# Sequence changes in a minibinder against a Bacillota NAD(+) diphosphatase

The target is an NAD(+) diphosphatase from Bacillota, possibly a single domain of the enzyme.

Target sequence: MVCPTCGRRIYPRIIPAVIVGVTDGDRLLLTRYNRPGAYHALVAGFTEIGETLEETVRREVKEETGLDVEHVRYYKSQPWGIVDDLLAGFFCDVTGDTEIRMDDRELKEAVWTRREDIDGQPDNFSLTNEMMMLFKAGLEPKWRPESWMGFKT

Starting binder sequence: GRSYDPNDEEDRSYLSDLRERAEDRGYSEKKRRRVMKAFLMGLQETPGDVDEAKEIAEETLEKYANQ

Modelled complex:
């Protein structure tokens, strides 16, 4: 229950969103959704009912870029501070064909970008910028298959 | 511009208000998610300008009125 006297309808439904660092070795998939002059960012999207966050990652990457991914791994969440919602950051590795088939109804640009060419977003402390800078520095979480057998949390 | 302010109620409620307006127009779930995503990506790509992010979202909302 929110404010009963103001009449503002609030449907307290939190729809998680994912921010996705899609990797191809030393390249990161950078995107731009907005007009020319906006900063580059990462693939993003909201969950659909009945999806895990990992399923959202694979679906959004496939829908927007045509790419198949594997090794989906959680990085960090950013709580409601930006959009009154939960943003969850993931990295994943492209598998198979690396050709981008961009959905131009959603994206204006999608490009494989080498670590040294990542410029980031100056003075921005967002999860998106953090993930881009982490990849630039070579510090992104990497897939570790054998550690899964002993990892509980 | 000014940055998104999590303590500003109009900023915090914008996304749910945007969704509600898209529902009132009868947009499909997919179109509604695209409208909401336009705001999210506006915030990510123009982080110092919440009004630009809102403008992008409003343009997306109107774009689907012609489809």
């Amino acid at each position: 229950m929110v404010c009963p006297t103001c009449g503002r309808r609030i449907y307290p439904r939190i729809i998680p969103a994912v921010i996705v660092g899609v990797t191809d070795g030393d390249r990161l998939l950078l995107t731009r959704y907005n007009r020319p002059g906006a900063y580059h960012a990462l693939v993003a999207g909201f969950t659909e009912i009945g999806e895990t966050l990992e399923e959202t990652v694979r679906r959004e990457v496939k829908e927007e870029t045509g790419l198949d991914v594997e090794h989906v791994r959680y990085y960090k969440s950013q709580p409601w501070g930006i959009v009154d919602d939960l943003l969850a950051g993931f990295f994943c590795d492209v598998t198979g064909d690396t050709e981008i088939r961009m959905d131009d109804r959603e994206l204006k640009e999608a490009v494989w970008t080498r670590r040294e060419d990542i410029d980031g977003q100056p003075d921005n402390f967002s999860l998106t910028n953090e993930m881009m800078m982490l990849f630039k520095a070579g510090l992104e979480p990497k897939w570790r298959p054998e550690s899964w057998m002993g990892f509980k949390t | 511009g000014r940055s998104y302010d999590p303590n500003d109620e109009e900023d915090r409620s914008y996304l749910s208000d945007l969704r509600e307006r898209a529902e009132d127009r009868g947009y499909s779930e997919k179109k509604r998610r695209r409208v909401m995503k336009a705001f999210l990506m506006g915030l990510q790509e123009t982080p110092g300008d919440v009004d630009e992010a809102k403008e992008i979202a409003e343009e997306t909302l109107e774009k689907y009125a012609n489809q």

All structures and outcomes described here are computed predictions, and none has been measured in an experiment.

(1) The first mutant combines Met41Lys and Thr46Phe. Met41, in the binder's second helix, lies against target Tyr33 and Ala44 and hydrogen-bonds through its backbone to Asn34; Thr46, in the following loop, only grazes target Ala38. Predicted affinity is higher, and this becomes the best design so far. Lys41 still meets Tyr33 and Ala44, and adds a salt bridge to target Glu64 and a hydrogen bond to the Leu42 backbone. Phe46 covers target Asn34 and Ala38. Either the charge pair or the broader nonpolar contact could explain the gain.

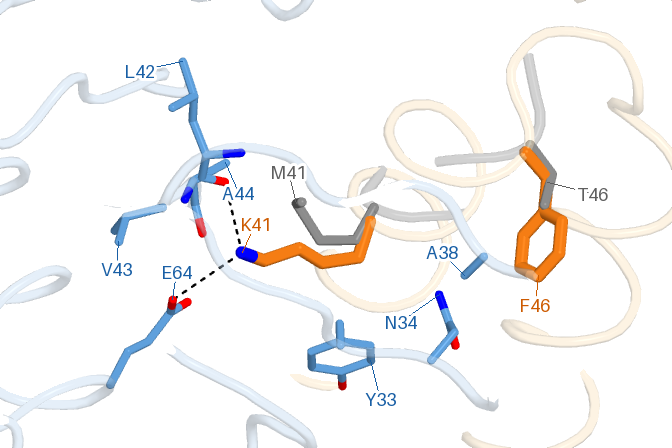
Met41Lys and Thr46Phe near target Tyr33, Asn34, Ala38 and Glu64, with old side chains gray, new ones orange and target residues blue. Throughout, dashed lines are the polar contacts of just the one model drawn; the discussion ignores those that don't recur across predictions.

(2) Arg33Phe and Leu40Asn alter the second helix of the best design so far. Arg33 forms a salt bridge with target Glu48, while Leu40 rests on target Ala44, Gly45 and Phe46. The modelled interaction gets weaker, and both changes are dropped. Phe33 touches target Phe46 and Glu48 but cannot pair with the acid, and Asn40 retains only Phe46. A polar amide probably suits this nonpolar patch less well than leucine.

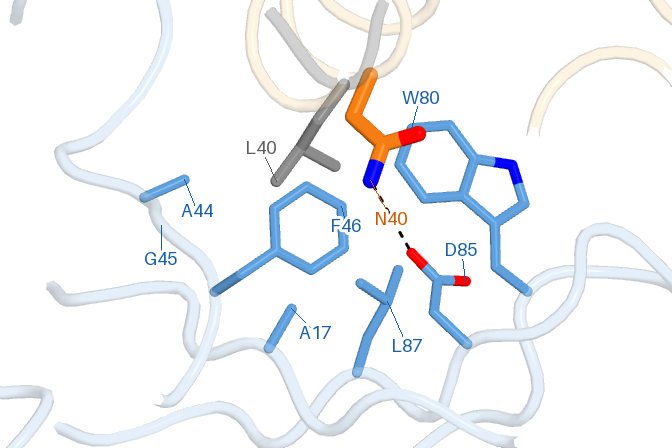
Leu40Asn beside target Ala44, Gly45 and Phe46.

(3) Arg12His is paired with Leu40Val. Arg12, in the first helix, leans on target Ile82, and Leu40 spans target Ala44, Gly45 and Phe46. This mutant is expected to be a weaker binder and is not kept. His12 merely brushes target Asp84, and Val40 reaches only Phe46. Both side chains are shorter than those they replace, so either may leave surface uncovered.

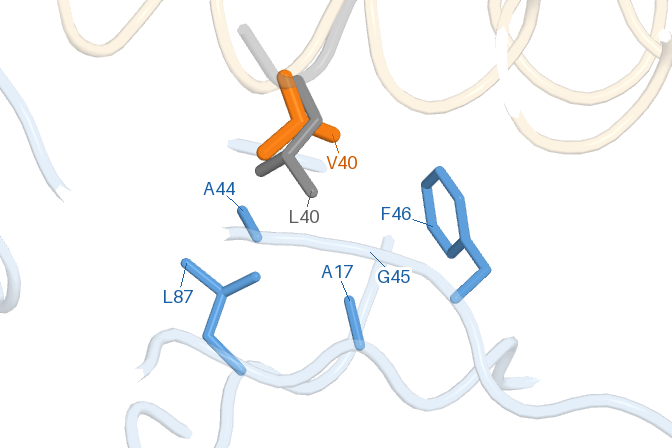
Leu40Val with target Ala44, Gly45 and Phe46.

(4) Leu40Lys puts a charge on the residue covering target Ala44 to Phe46, and Glu52Pro replaces a third-helix acid paired with target Arg35. Predicted affinity is much lower, and the mutant is discarded. Lys40 leaves Ala44 and Gly45, lying along target Phe46 and Trp80 to form a salt bridge with Asp85. Pro52 has no lasting target contact and may also strain its helix. The new charge pair apparently cannot offset these losses.

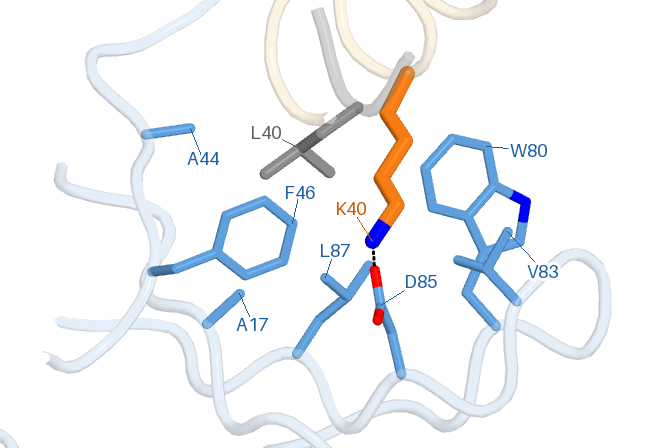
Leu40Lys near target Phe46, Trp80 and Asp85.

(5) The next changes are Lys41Leu and Glu45Phe. Lys41 bonds to target Glu64 and the Leu42 backbone. Glu45, at the end of the second helix, contacts target Arg32, Tyr33, Ala38 and Tyr39 and hydrogen-bonds to Tyr33, Asn34 and Tyr39. A weaker binder is expected, so neither is retained. Leu41 keeps only nonpolar contact with target Tyr33 and Ala44. Phe45 preserves the backbone bond to Tyr39 and extends to target Thr31 and Ala41. The lost salt bridge and crowding by the ring are both plausible causes.

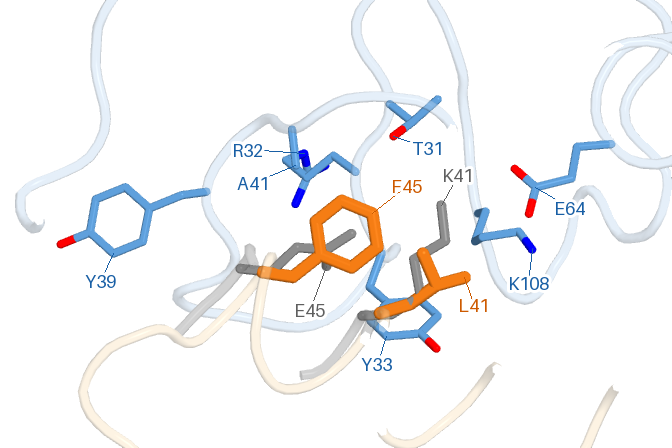
Glu45Phe and Lys41Leu among target Thr31, Tyr33, Tyr39 and Glu64.

(6) Leu40Val and Lys41Leu now appear together, replacing the leucine over target Ala44 to Phe46 and the lysine paired with target Glu64. The modelled interaction gets weaker, and the best design so far stands. The binder shifts on the target: Val40 touches only target Trp80, Leu41 lacks lysine's polar bonds, and binder Leu15 and Met36 come away from target Phe46. The original neighbours may help hold the helix in position.

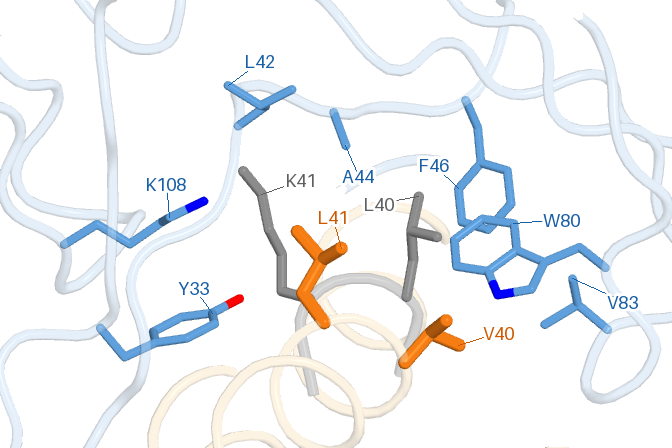
Lys41Leu and Leu40Val near target Tyr33, Ala44, Phe46 and Trp80.

(7) This mutant carries Glu45Leu and Pro47Asn. Glu45 hydrogen-bonds to target Tyr33, Asn34 and Tyr39, and loop residue Pro47 sits against target Tyr39, Gln121 and Asn124. Predicted affinity is far lower, and both are rejected. Leu45 contacts target Arg32, Tyr33 and Ala41 and keeps the backbone bond to Tyr39. Asn47 meets target Tyr39 and Pro122 and bonds to the Asp123 backbone. A branched side chain may fit poorly at position 45, or the loop may miss proline's rigidity.

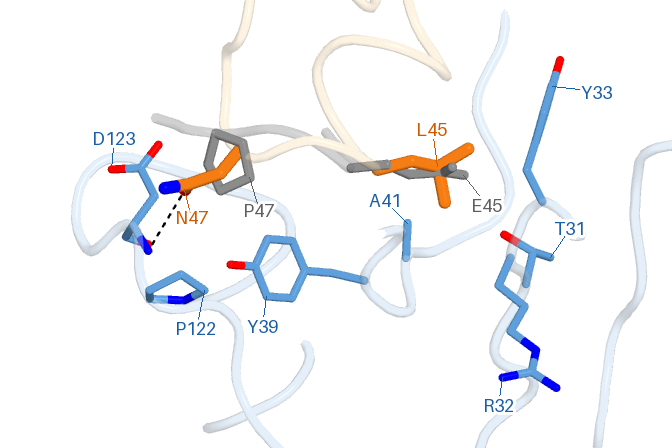
Glu45Leu and Pro47Asn with target Tyr33, Tyr39, Pro122 and Asp123.

(8) Glu23Leu alters a first-helix residue with no persistent target contact, while Leu40Glu alters the one covering target Ala44 to Phe46. The result is expected to be a much weaker binder and is set aside. Leu23 also stays clear of the target. Glu40 keeps only target Phe46 and brings its negative charge near Asp85. Repulsion and lost nonpolar contact make position 40 the likelier cause, although it is not changed alone.

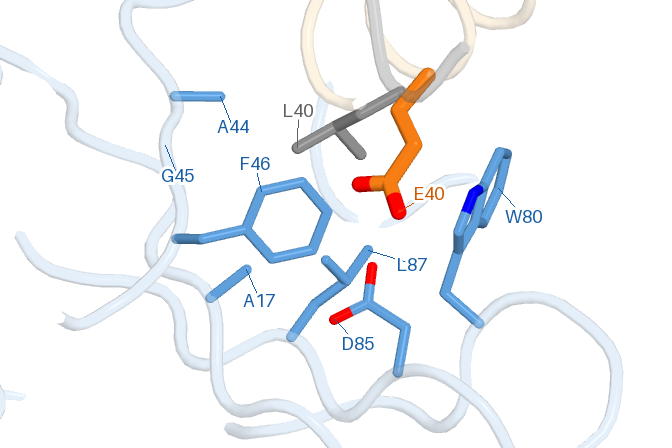
Leu40Glu near target Phe46 and Asp85.

(9) Arg33Ile removes the partner of target Glu48, and Leu40Arg replaces the leucine on target Ala44 to Phe46. Predicted affinity is lower, so neither goes forward. Ile33 only skims the target. Arg40 runs along target Phe46, Trp80 and Leu87 and forms a salt bridge with Asp85, but abandons Ala44 and Gly45. As with lysine, reaching Asp85 seems insufficient to make up for what the mutant loses.

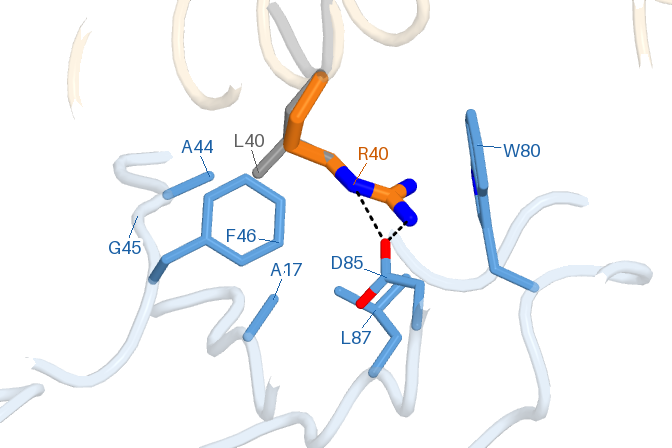
Leu40Arg with target Phe46, Trp80, Asp85 and Leu87.

(10) Leu40Ile comes with Phe46Arg. Leu40 covers target Ala44 to Phe46, and the binder's Phe46 lies on target Asn34 and Ala38. The modelled interaction gets much weaker, and the changes are abandoned. Ile40 contacts target Phe46 and Trp80 but misses Ala44 and Gly45, suggesting that shape matters as well as hydrophobicity. Arg46 touches target Gly37 and Ala38 and bonds to the Pro36 backbone, perhaps a poor substitute for a flat ring.

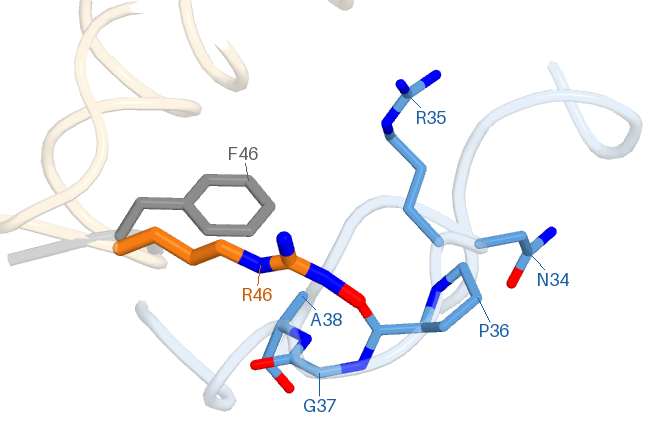
Phe46Arg along the target stretch from Asn34 to Ala38.

(11) Leu40Met and Glu45Lys replace the leucine over target Ala44 to Phe46 and the acid bonded to target Tyr33 and Asn34. A far weaker binder is expected, and the mutant is not kept. Met40 preserves leucine's contacts and adds target Ala17 and Trp80. Lys45 hydrogen-bonds to target Thr31, while binder Lys41 loses its bond to the Leu42 backbone. A long, positive side chain beside target Arg32 may be unfavorable, but the contacts do not clearly explain so large a drop.

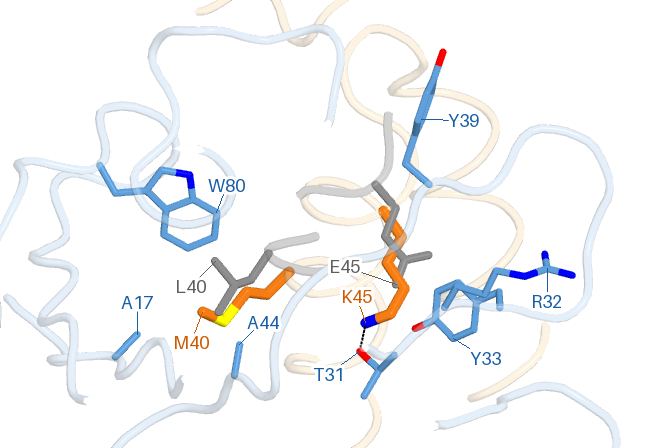
Glu45Lys and Leu40Met near target Ala17, Thr31, Arg32 and Trp80.

(12) Glu45Ala is combined with Gly48Gln. Glu45 lies among target Arg32, Tyr33, Ala38 and Tyr39 and hydrogen-bonds to Asn34; Gly48, in the loop, has no regular target contact. Predicted affinity is higher, making this the best design so far. Ala45 keeps just the Tyr33 contact and the backbone bond to Tyr39, while Gln48 and binder Pro47 both settle against target Pro122. Glutamate's side-chain bonds thus appear dispensable. A small residue may let the loop seat better, though Gln48 could equally supply the gain.

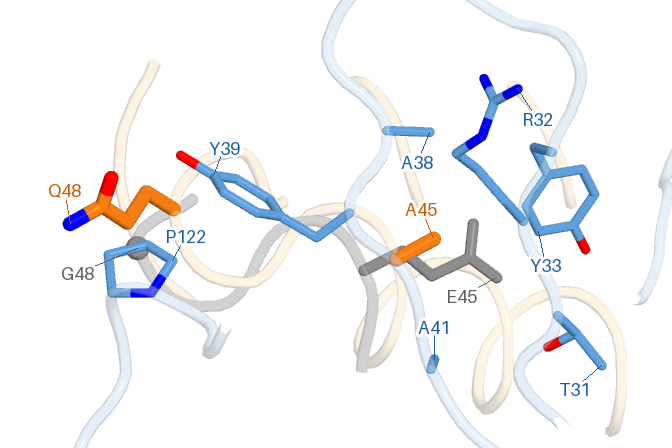
Glu45Ala and Gly48Gln with target Tyr33, Tyr39 and Pro122.

(13) Arg33Val and Pro47Ala are made in this updated design. Here Arg33 lies along target Thr47 and Glu48 and bonds to the Thr47 backbone, and Pro47 contacts target Tyr39 and Pro122. The modelled interaction gets weaker, and both are dropped. Val33 only grazes target Phe46. Ala47 keeps proline's partners, but binder Gln48 leaves Pro122. Lost reach at position 33 or a looser loop could be responsible.

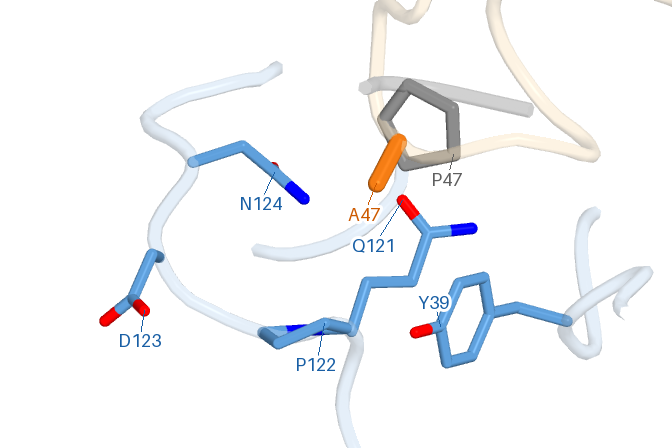
Pro47Ala near target Tyr39 and Pro122.

(14) Glu23Ile changes a residue that stays off the target, and Lys37Arg changes a second-helix lysine that touches target Gly45 and pairs with Glu60 and Glu64. Predicted affinity is essentially unchanged, and the best design so far remains. Ile23 finds no steady partner. Arg37 touches target Ala44 and forms salt bridges with Glu60, Glu63 and Asp103, apparently an even exchange within this acidic patch.

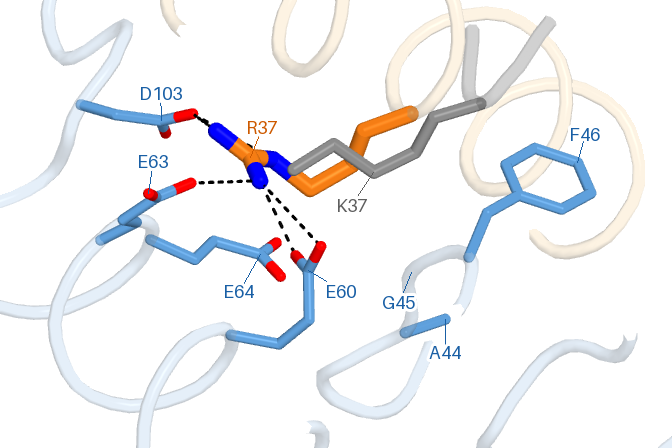
Lys37Arg among target Glu60, Glu63, Glu64 and Asp103.

(15) Arg33Lys accompanies Phe46Asn. Arg33 bonds to the backbone of target Thr47, and binder Phe46 now covers target Arg35, Gly37 and Ala38. This is expected to be a much weaker binder and is discarded. Lys33 retains the charge and touches target Glu48 but loses Thr47, while Asn46 scarcely reaches target Gly37 and Ala38. Both arginine's hydrogen-bonding group and the broad aromatic ring may matter.

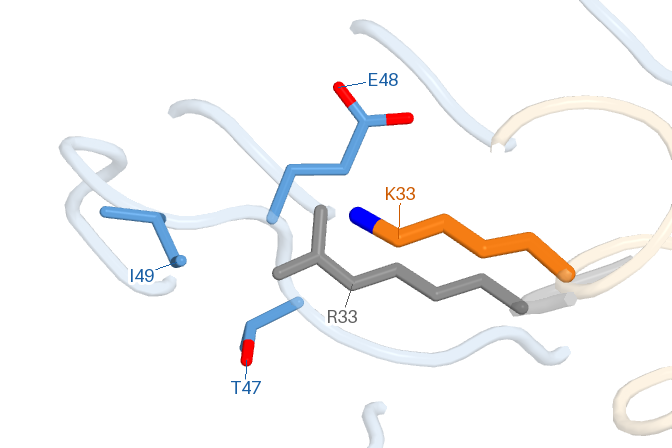
Arg33Lys beside target Thr47, Glu48 and Ile49.

(16) Leu40Trp and Ala45Tyr introduce aromatic rings. Leu40 at this stage contacts target Ala44, Gly45, Phe46 and Trp80, and Ala45 sits against target Tyr33. Predicted affinity is much lower, and neither is adopted. Trp40 additionally reaches target Ala17 and Leu87, and Tyr45 bonds to target Thr31. However, binder Met36, Lys41 and Gln44 lose contact with target Phe46, Tyr33 and Ala41, respectively. The extra bulk may prop the helix away from the surface.

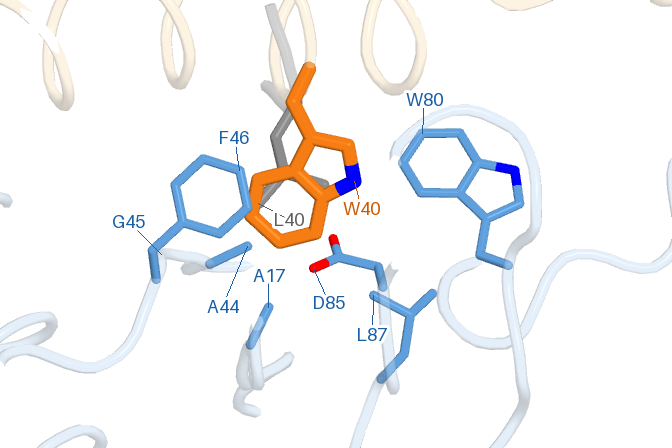
Leu40Trp among target Ala17, Phe46, Trp80 and Leu87.

(17) Leu15Val shortens a first-helix residue resting on target Trp80, and Ile56Trp enlarges a third-helix residue touching target Tyr33 and Arg35. The modelled interaction gets far weaker, so the mutant is rejected. Val15 loses Trp80 and only brushes target Asp85, while Trp56 keeps isoleucine's partners without finding others. Binder Lys41 also loses its bond to the target Leu42 backbone. Uncovering Trp80 or crowding at position 56 could account for the decline.

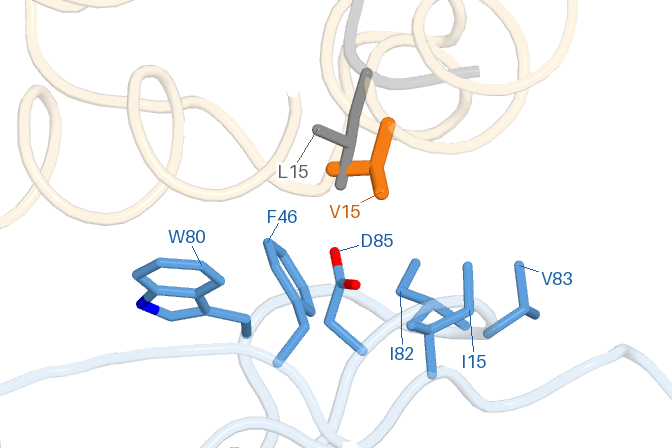
Leu15Val near target Trp80 and Asp85.

(18) Leu43Ile and Gln48Glu affect a second-helix leucine against target Trp80 and the loop glutamine against target Pro122. Predicted affinity is about the same, and the changes are not carried forward. Ile43 keeps Trp80 and adds target Ile82, and Glu48 stays on Pro122. Similar size probably suffices at both positions, with the added charge making little apparent difference.

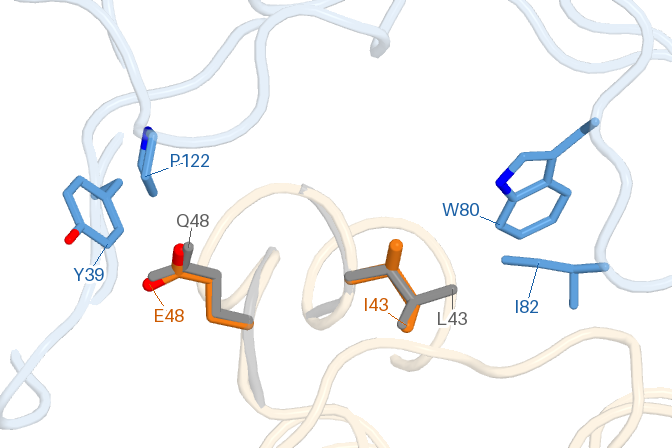
Gln48Glu and Leu43Ile with target Trp80, Ile82 and Pro122.

(19) Arg19Gln replaces a first-helix residue that lightly touches target Ile15, and Lys37Glu reverses the charge paired with target Glu60 and Glu64. The modelled interaction is about as strong as before, and the best design so far is retained. Gln19 grazes target Arg13. Glu37 sits close to the like charges of target Glu60 and Glu63, but contacts Gly45 and Phe46 and bonds to the Phe46 backbone. That bond may compensate, or the salt bridges may contribute little.

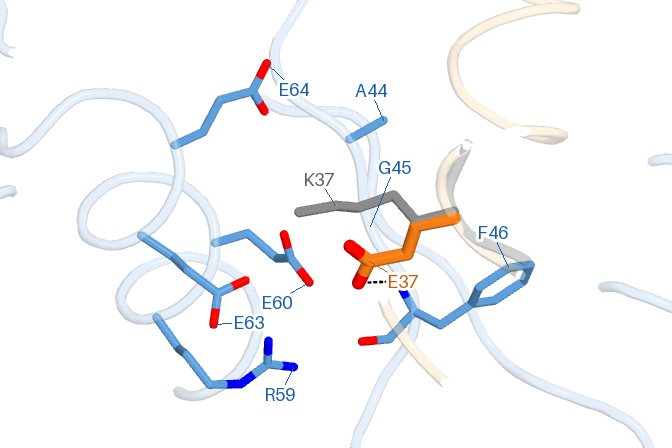
Lys37Glu near target Gly45, Phe46, Glu60 and Glu63.

The best design overall is mutant 12, carrying Met41Lys, Glu45Ala, Thr46Phe and Gly48Gln. Its predicted affinity is much higher than that of the starting binder, and its interface is modelled with confidence.

Final binder sequence: GRSYDPNDEEDRSYLSDLRERAEDRGYSEKKRRRVMKAFLKGLQAFPQDVDEAKEIAEETLEKYANQ

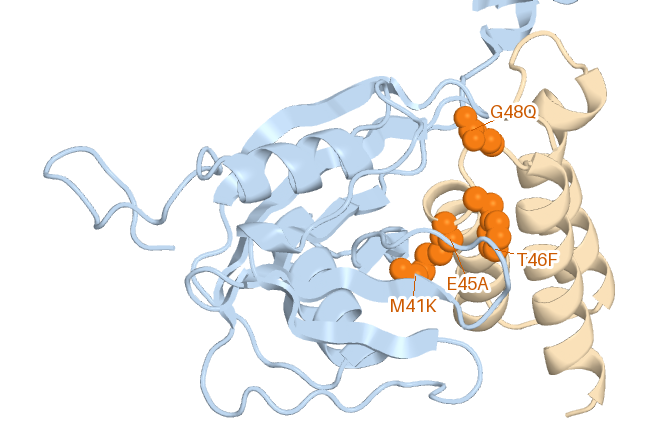
The final complex, with the target pale blue, the binder pale orange and side chains that differ from the start as orange spheres.

Because changes always come in pairs, preferences at single positions are inferences. The predictions favor an interface carried by the binder's second helix and the following loop. Position 40 is best served by leucine, covering target Ala44, Gly45, Phe46 and Trp80; every mutant replacing it fares worse, whether with a smaller, larger, isomeric, polar or charged residue. Position 41 favors lysine, which lies along target Tyr33 and reaches Glu64. Position 45 favors a small residue that keeps the backbone bond to target Tyr39, followed by phenylalanine at 46 over target Arg35 to Ala38 and proline at 47 against target Tyr39 and Pro122. Arginine is preferred at 33, beside target Thr47 and Glu48.

On the flanks, the predictions favor keeping Leu15 on target Trp80, and Glu52 and Ile56 by target Arg35. Positions 19, 23, 37, 43 and 48 appear more tolerant. They argue against bulky side chains at 45, polar replacements at 46, proline at 52, and giving up the close nonpolar fit at 40 for a salt bridge or extra contacts.